# Mutations in a nanobody designed against a CdiI immunity protein

The surface covered by the nanobody was a largely acidic patch of a CdiI immunity protein domain-containing protein from Actinomycetes, formed by the N-terminal loop and helix together with a later loop and helix. All structures and changes in binding described here were computed, and none was measured.

Target sequence: MANIDSDGQLVYLARAYFHQDYDLEAPTPIDVVHTFRDDEPPADVELLKEELRSVVASHPSEDELALLWLKEADAAYDPRDDGLTMTEWFRQMLGALSQATG

Starting nanobody: QVQLVESGGGLVQAGGSLRLSCTASGYIEDFSYAAWYRQAPGKERELVAAIMRSEITVYADSVKGRFTISRDNTKNTVSLQMDSLKPEDTAVYYCNAVSRRGQDRKREYFWGQGTQVTVSS

Computed backbone of the complex, before any changes:
């Protein structure tokens, strides 16, 4: 199981952007990720992408990802409420961060 | 109160090496990450390398394999080893660090004053 860096960018995304009122600030959860991409300095975005790649590359289980995102990182958004697997959500976040801002 | 001080810049011939250092002045507990940016005249500031407290690193494509970022936790120092330098690496290099103790939606970002690196042909 991947251990999360409590001072890293994934925890920062989860706590600062996916707080309990996240749905009042953007139309969809993936738009919250787009806001991070657009508003944060390049180092934050590139480090988050690398953190996400590392997590995905470890081939975590759904339960490990749920623990990591919902409990360890303390995000208020549960992707499973939208019918996503946790793996799909992590890949969507990485995809969104990798798209050029336009 | 936290100030970052870069050192190690200078003039070097192409193919040479330099090691930049960034040391915090004043009291620092921990940073979430530290980074080096650079800016050449007439160009936008660009990320060169960054390192998280967890040792995850990222590099710009133009410097991969030539530059190495490292962190000395006992000295709160971040270094950039620059090998195989090219004239295109000529720029002012800025140290950046980001606090762990930001508010929920904001963190504090600290910047050095910059150090000049000039690589001659």
């Amino acid at each position: 199981m991947a251990n999360i860096d409590s001072d890293g960018q994934l925890v920062y995304l989860a706590r600062a952007y996916f707080h309990q009122d996240y749905d009042l600030e953007a139309p969809t959860p993936i738009d919250v990720v787009h806001t991070f991409r657009d508003d944060e300095p390049p180092a934050d975005v590139e480090l988050l992408k690398e953190e996400l790649r590392s997590v995905v590359a470890s081939h975590p289980s759904e339960d490990e990802l749920a623990l990591l995102w919902l409990k360890e990182a303390d995000a208020a958004y549960d992707p499973r409420d939208d019918g996503l697997t946790m793996t799909e959500w992590f890949r969507q976040m990485l995809g969104a961060l990798s798209q050029a801002t336009g | 109160q936290v100030q970052l001080v870069e050192s190690g810049g200078g003039l070097v011939q192409a193919g040479g090496s330099l090691r930049l250092s960034c040391t915090a002045s004043g009291y620092i507990e921990d940073f979430s990450y530290a980074a080096w940016y650079r800016q050449a005249p007439g160009k936008e500031r660009e990320l060169v390398a960054a390192i998280m407290r967890s040792e995850i690193t990222v590099y710009a494509d133009s410097v991969k394999g030539r530059f190495t970022i490292s962190r000395d936790n006992t000295k709160n120092t971040v270094s950039l080893q620059m090998d195989s330098l090219k004239p295109e690496d000529t720029a002012v290099y800025y140290c950046n660090a980001v606090s762990r103790r930001g508010q929920d939606r904001k963190r504090e970002y600290f910047w050095g004053q910059g150090t000049q690196v000039t690589v001659s042909s």

Residues are numbered sequentially along each chain, not by an antibody scheme. All mutations were in the binder, and each round was built on and compared with the reference, the best design up to that point.

## Round 1: S54V

Binder S54, in CDR2, lay against target D5 and hydrogen-bonded to it through both side chain and backbone. With valine there, predicted binding was improved, and the variant became the reference. V54 kept only the packing against D5. Exposed hydrogen bonds compete with water and may have been worth little, but the contacts did not explain the gain.

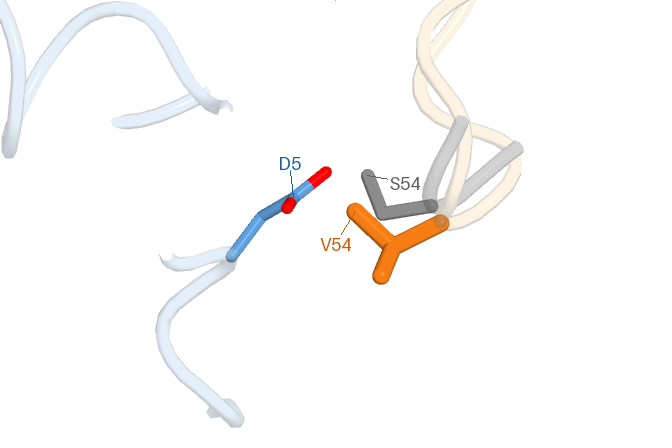
S54V beside target D5, with the old side chain in gray, the new one in orange and target residues in blue. Throughout, dashed lines are the polar contacts of just the one model drawn; only those that persist from model to model count as bonds in the text.

## Round 2: Q103G

Binder Q103, in CDR3, had no persistent contact with the target. Changing it to glycine left predicted binding unchanged, and the reference stayed. G103 made no lasting contact either, suggesting a dispensable side chain, although binder R53 gained a salt bridge to target D5.

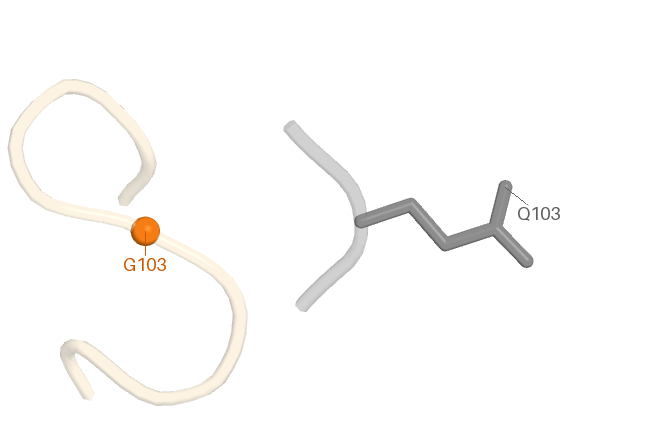
Q103G, with the old binder laid onto the new pose and no target residue near enough to draw.

## Round 3: I56L+R105P

Binder I56, in CDR2, rested on target E50 and E51, while R105, in CDR3, had no stable contact in the reference. Predicted affinity stayed about level, and neither mutation was kept. L56 covered the same glutamates, as might be expected of a similar hydrophobic side chain, and P105 settled against target A16.

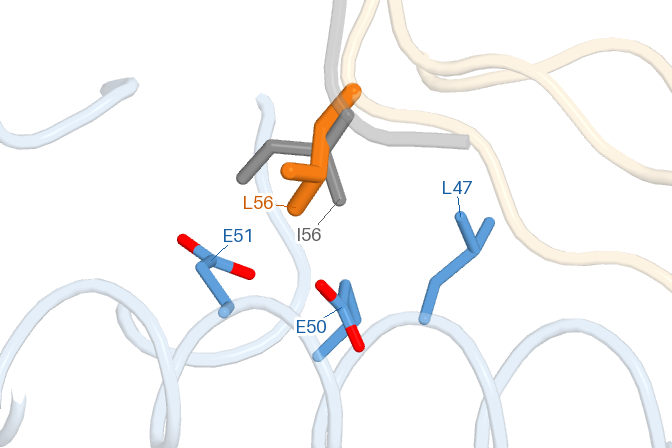
I56L with target L47, E50 and E51.

## Round 4: I56A

Alanine replaced binder I56, which lay across target E50 and E51. Predicted binding was sharply reduced, and the mutation was dropped. The complex could not be modelled reliably, so no new contacts could be assigned. Since leucine had been tolerated, the position probably needed enough hydrocarbon to cover the nonpolar stems of the glutamates.

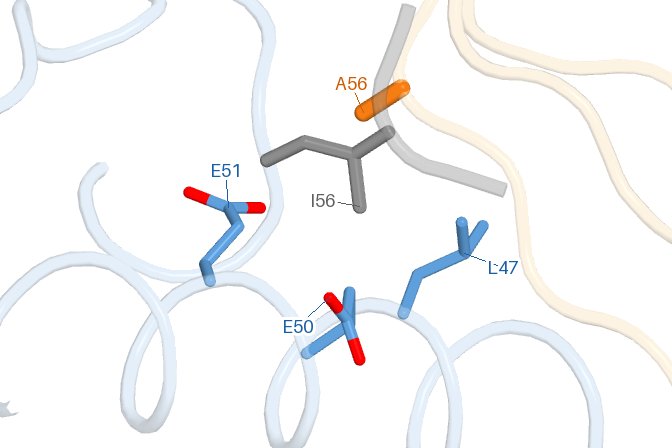
I56A with target L47, E50 and E51.

## Round 5: R107K

Binder R107, in CDR3, hydrogen-bonded to target Q9, leaned on Y12 and formed a salt bridge with D44. Lysine made no appreciable difference to predicted binding and was not adopted. K107 preserved these interactions and added a salt bridge to target E40, while binder Y109 lost its hydrogen bond to that residue. Either long, positive side chain apparently suited this acidic site.

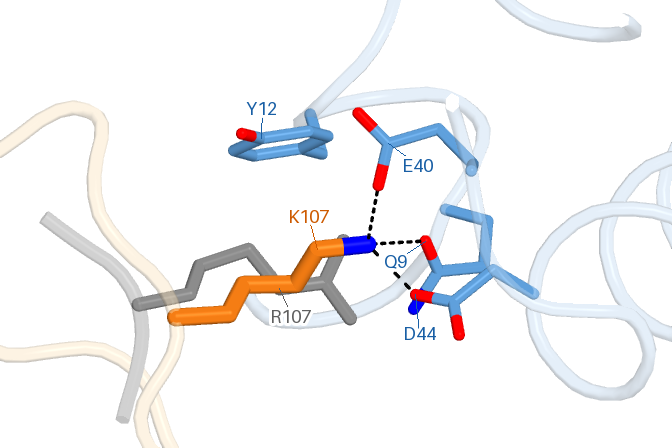
R107K with target Q9, Y12, E40 and D44.

## Round 6: A35L+R100S

Binder A35, in CDR1, grazed target A43. R100, in CDR3, lay against target D7, close to the like charge of target R15. The modelled interface deteriorated greatly, and the pair was discarded. S100 hydrogen-bonded to D7 and L35 still only brushed A43, but binder Y33 lost its packing on target A43, and binder Y37 on target P42. The larger leucine may have disturbed its neighbors, though neither mutation was tested alone.

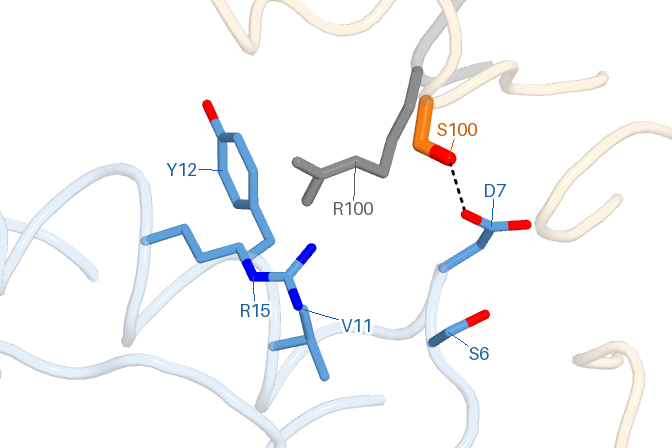
R100S with target S6, D7, V11, Y12 and R15.

## Round 7: Y33R+Y109D

Binder Y33, in CDR1, contacted target Q9, A43, D44 and L47 and hydrogen-bonded to D44. Y109, in CDR3, hydrogen-bonded to target E40 and sat on P41. The pair was predicted to impair binding severely and was rejected. R33 formed a salt bridge with D44 and still touched L47, but D109 had no steady partner, and binder S32 and R107 lost their hydrogen bonds to target Q9. Removing the rings and placing a carboxylate near an acidic loop could both have contributed.

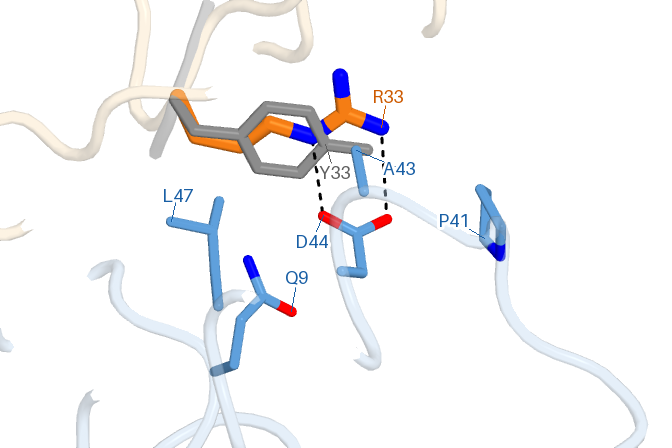
Y33R with target Q9, P41, A43, D44 and L47.

## Round 8: R53Y

Binder R53, in CDR2, formed a salt bridge with target D7. With tyrosine, predicted affinity decreased steeply, so arginine remained. Y53 merely skimmed target D5, and new contacts from binder R105 to target H19 and E25 did not compensate. The likely cause was the loss of positive charge beside the aspartates.

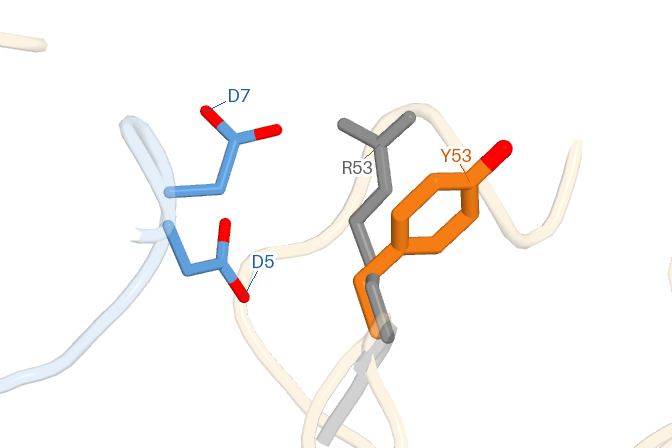
R53Y with target D5 and D7.

## Round 9: S32T+R107Y

Binder S32, in CDR1, hydrogen-bonded to target Q9 and the backbone of D7, while R107 engaged target Q9, Y12 and D44. This variant was far inferior by the computed score and was set aside. Its placement on the target was too uncertain to interpret. Tyrosine removed the charge that lysine had preserved, a plausible cost, but threonine could also have been responsible.

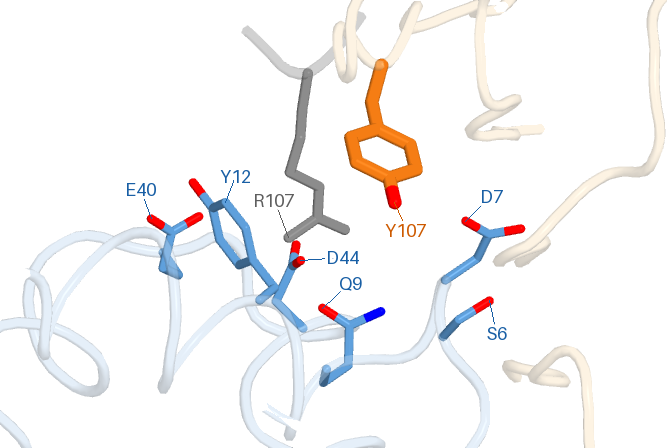
R107Y, laid onto the earlier design's pose, with target S6, D7, Q9, Y12, E40 and D44.

## Round 10: S32D+M52A

Binder S32 supplied hydrogen bonds to target D7 and Q9, and M52, in CDR2, nestled against target D5, L47 and E51. Predicted binding was essentially unchanged, and the reference stood. D32 lay against the like-charged D7, A52 scarcely reached L47, and binder R105 gained a hydrogen bond to the backbone of target R15. Why the apparent losses cost so little was unclear.

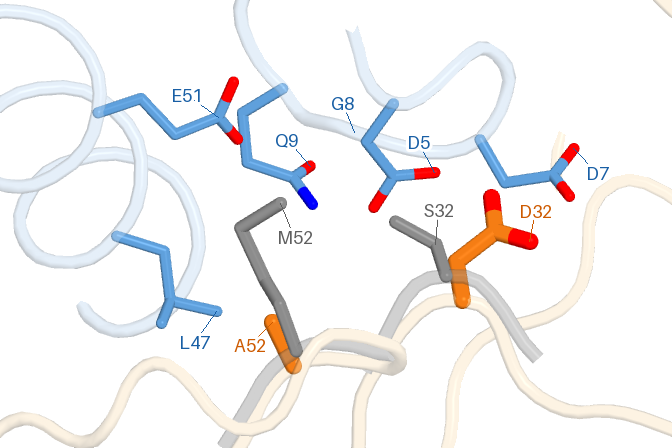
S32D+M52A with target D5, D7, G8, Q9, L47 and E51.

## Round 11: M52N+D104S

Binder M52 spanned target D5, L47 and E51, whereas D104, in CDR3, had no regular contact. The modelled interface neither improved nor deteriorated appreciably, and the pair was not carried forward. N52 retained only L47, and S104 lightly touched target Y12 and A16. Binder R105 gained packing on target Y17 and a salt bridge to E25, which may have offset the shorter reach at position 52.

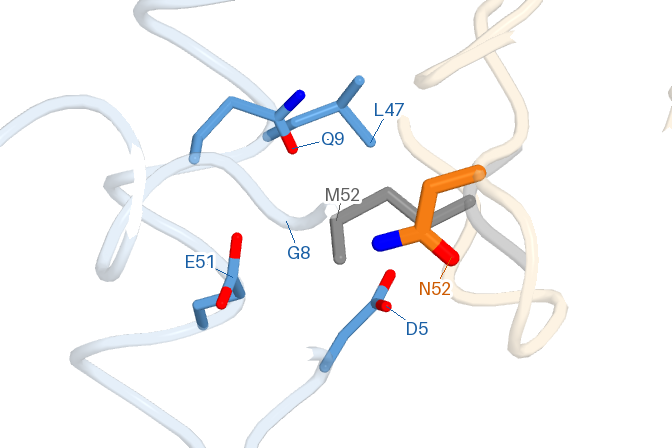
M52N with target D5, G8, Q9, L47 and E51.

## Round 12: Y33H+R100P

Binder Y33 sat among target Q9, A43, D44 and L47, and R100 lay on target D7 near R15. Predicted affinity increased, and this variant became the reference. H33 hydrogen-bonded to both Q9 and D44 and stayed against D44 and L47. P100 kept the packing on D7 without a positive charge near R15, while binder S32 exchanged its hydrogen bonds for packing on D7.

A compact polar ring, relief of repulsion or a stiffer CDR3 could each have helped, and the mutations were not separated. Charge removal was no guarantee, as R100S had also achieved it in round 6.

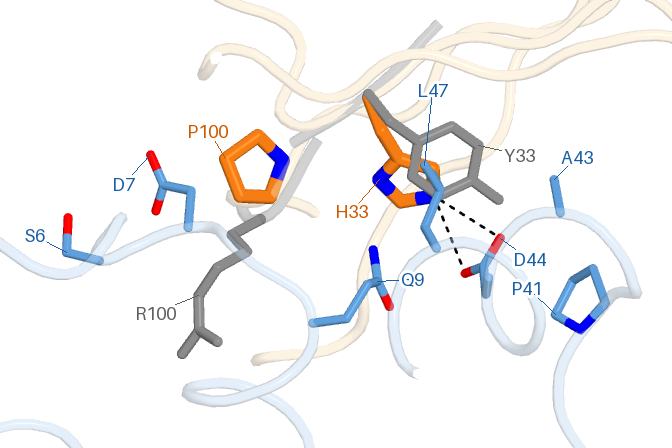
Y33H+R100P with target S6, D7, Q9, P41, A43, D44 and L47.

## Round 13: R53L

In the new reference, binder R53 formed salt bridges with target D5 and D7 and also lay against D7. Leucine was predicted to impair binding and was not kept. L53 made only glancing contact with D5. As with tyrosine, an uncharged side chain apparently could not replace the ion pairs.

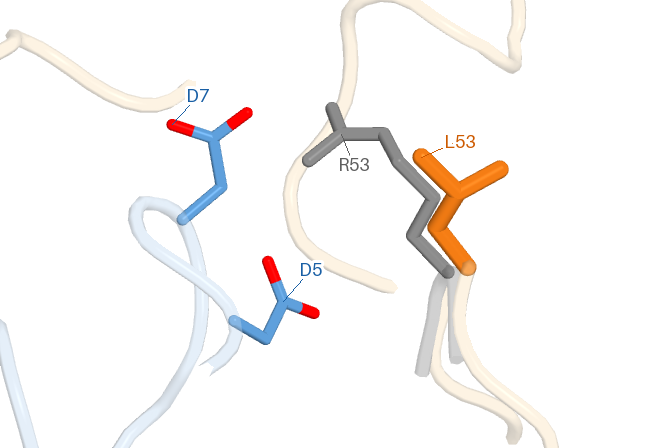
R53L with target D5 and D7.

## Round 14: R105P

Binder R105, again without a stable target contact, was changed to proline alone. Predicted binding remained about the same, as in round 3, and the reference was retained. P105 just reached target Y12, and binder R107 lost a salt bridge to target E40. This part of CDR3 seemed to contribute little.

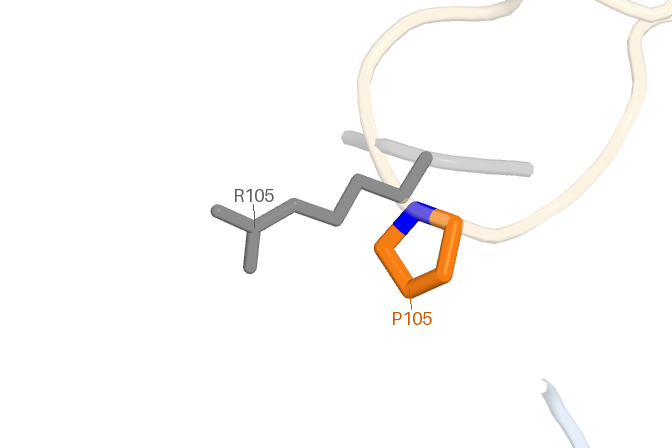
R105P, with no target residue near enough to draw.

## Round 15: M52T

Binder M52 now contacted target D5, G8, L47 and E51. Threonine reduced predicted binding and was rejected. T52 touched only L47, and binder I56 lost contact with target E51. Lost packing was a possible cause, but size alone could not explain it, because alanine and asparagine had been tolerated, albeit with partner mutations and in the earlier reference.

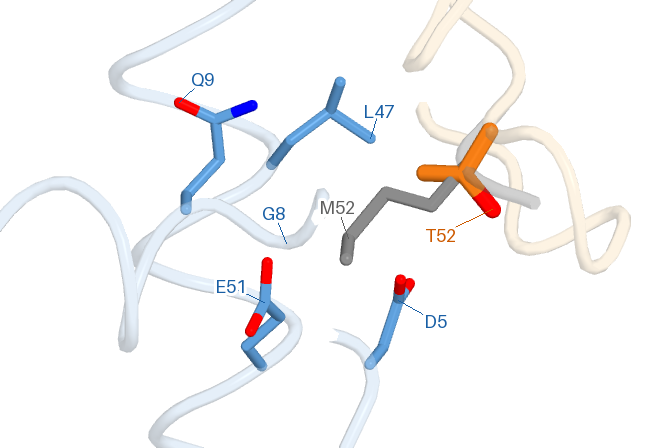
M52T with target D5, G8, Q9, L47 and E51.

## Round 16: M52T+R105P

Threonine at binder M52, which spanned target D5, G8, L47 and E51, was combined with proline at the unengaged R105. The modelled interface deteriorated, and the reference was kept. T52 again reached only L47, binder I56 again lost target E51, and P105 rested on target A16. The single mutations of rounds 14 and 15 pointed to M52T as the cause.

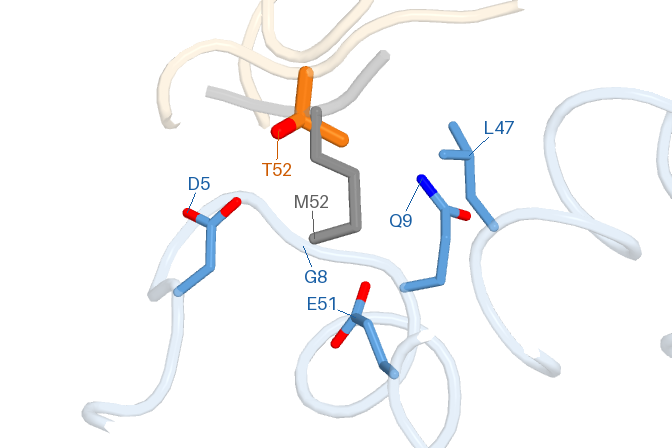
M52T in the double mutant, with target D5, G8, Q9, L47 and E51.

## The resulting design

The best design, from round 12, carried Y33H+S54V+R100P. Its predicted binding was greatly improved over the start, and its interface was modelled with confidence.

Final nanobody: QVQLVESGGGLVQAGGSLRLSCTASGYIEDFSHAAWYRQAPGKERELVAAIMRVEITVYADSVKGRFTISRDNTKNTVSLQMDSLKPEDTAVYYCNAVSPRGQDRKREYFWGQGTQVTVSS

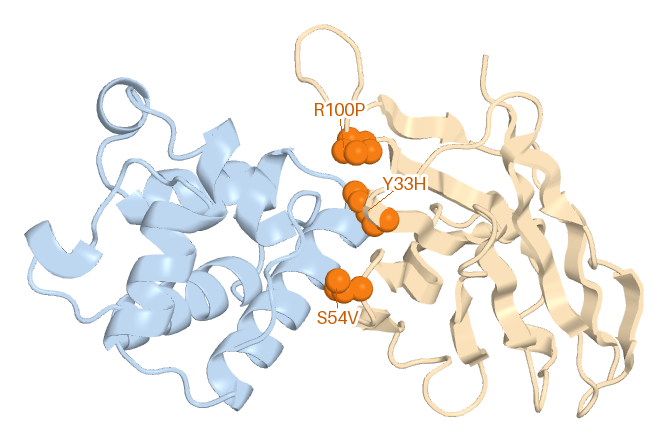
The whole final complex, with the target in pale blue, the binder in pale orange and the side chains that differ from the start as orange spheres.

## What the predictions favored

At the acidic sites, the predictions favored positive charge: binder R53 for target D5 and D7, and arginine or lysine at binder 107 for target E40 and D44. Binder R101, never mutated, also paired with target D7.

Along the target helix bearing A43, L47, E50 and E51, they favored nonpolar cover, with isoleucine or leucine at binder 56 and, less clearly, methionine at 52. Binder Y37, L47, A50 and V58 also covered this helix but were not varied. The best models placed histidine at binder 33 between target Q9 and D44, valine at 54 on target D5, proline at 100 on target D7 and tyrosine at 109 on target P41 and D44. Binder positions 103 to 105 appeared permissive.

The predictions argued against uncharged residues at binder 53, alanine at 56 and threonine at 52. They also strongly disfavored A35L+R100S, Y33R+Y109D and S32T+R107Y, although only as pairs.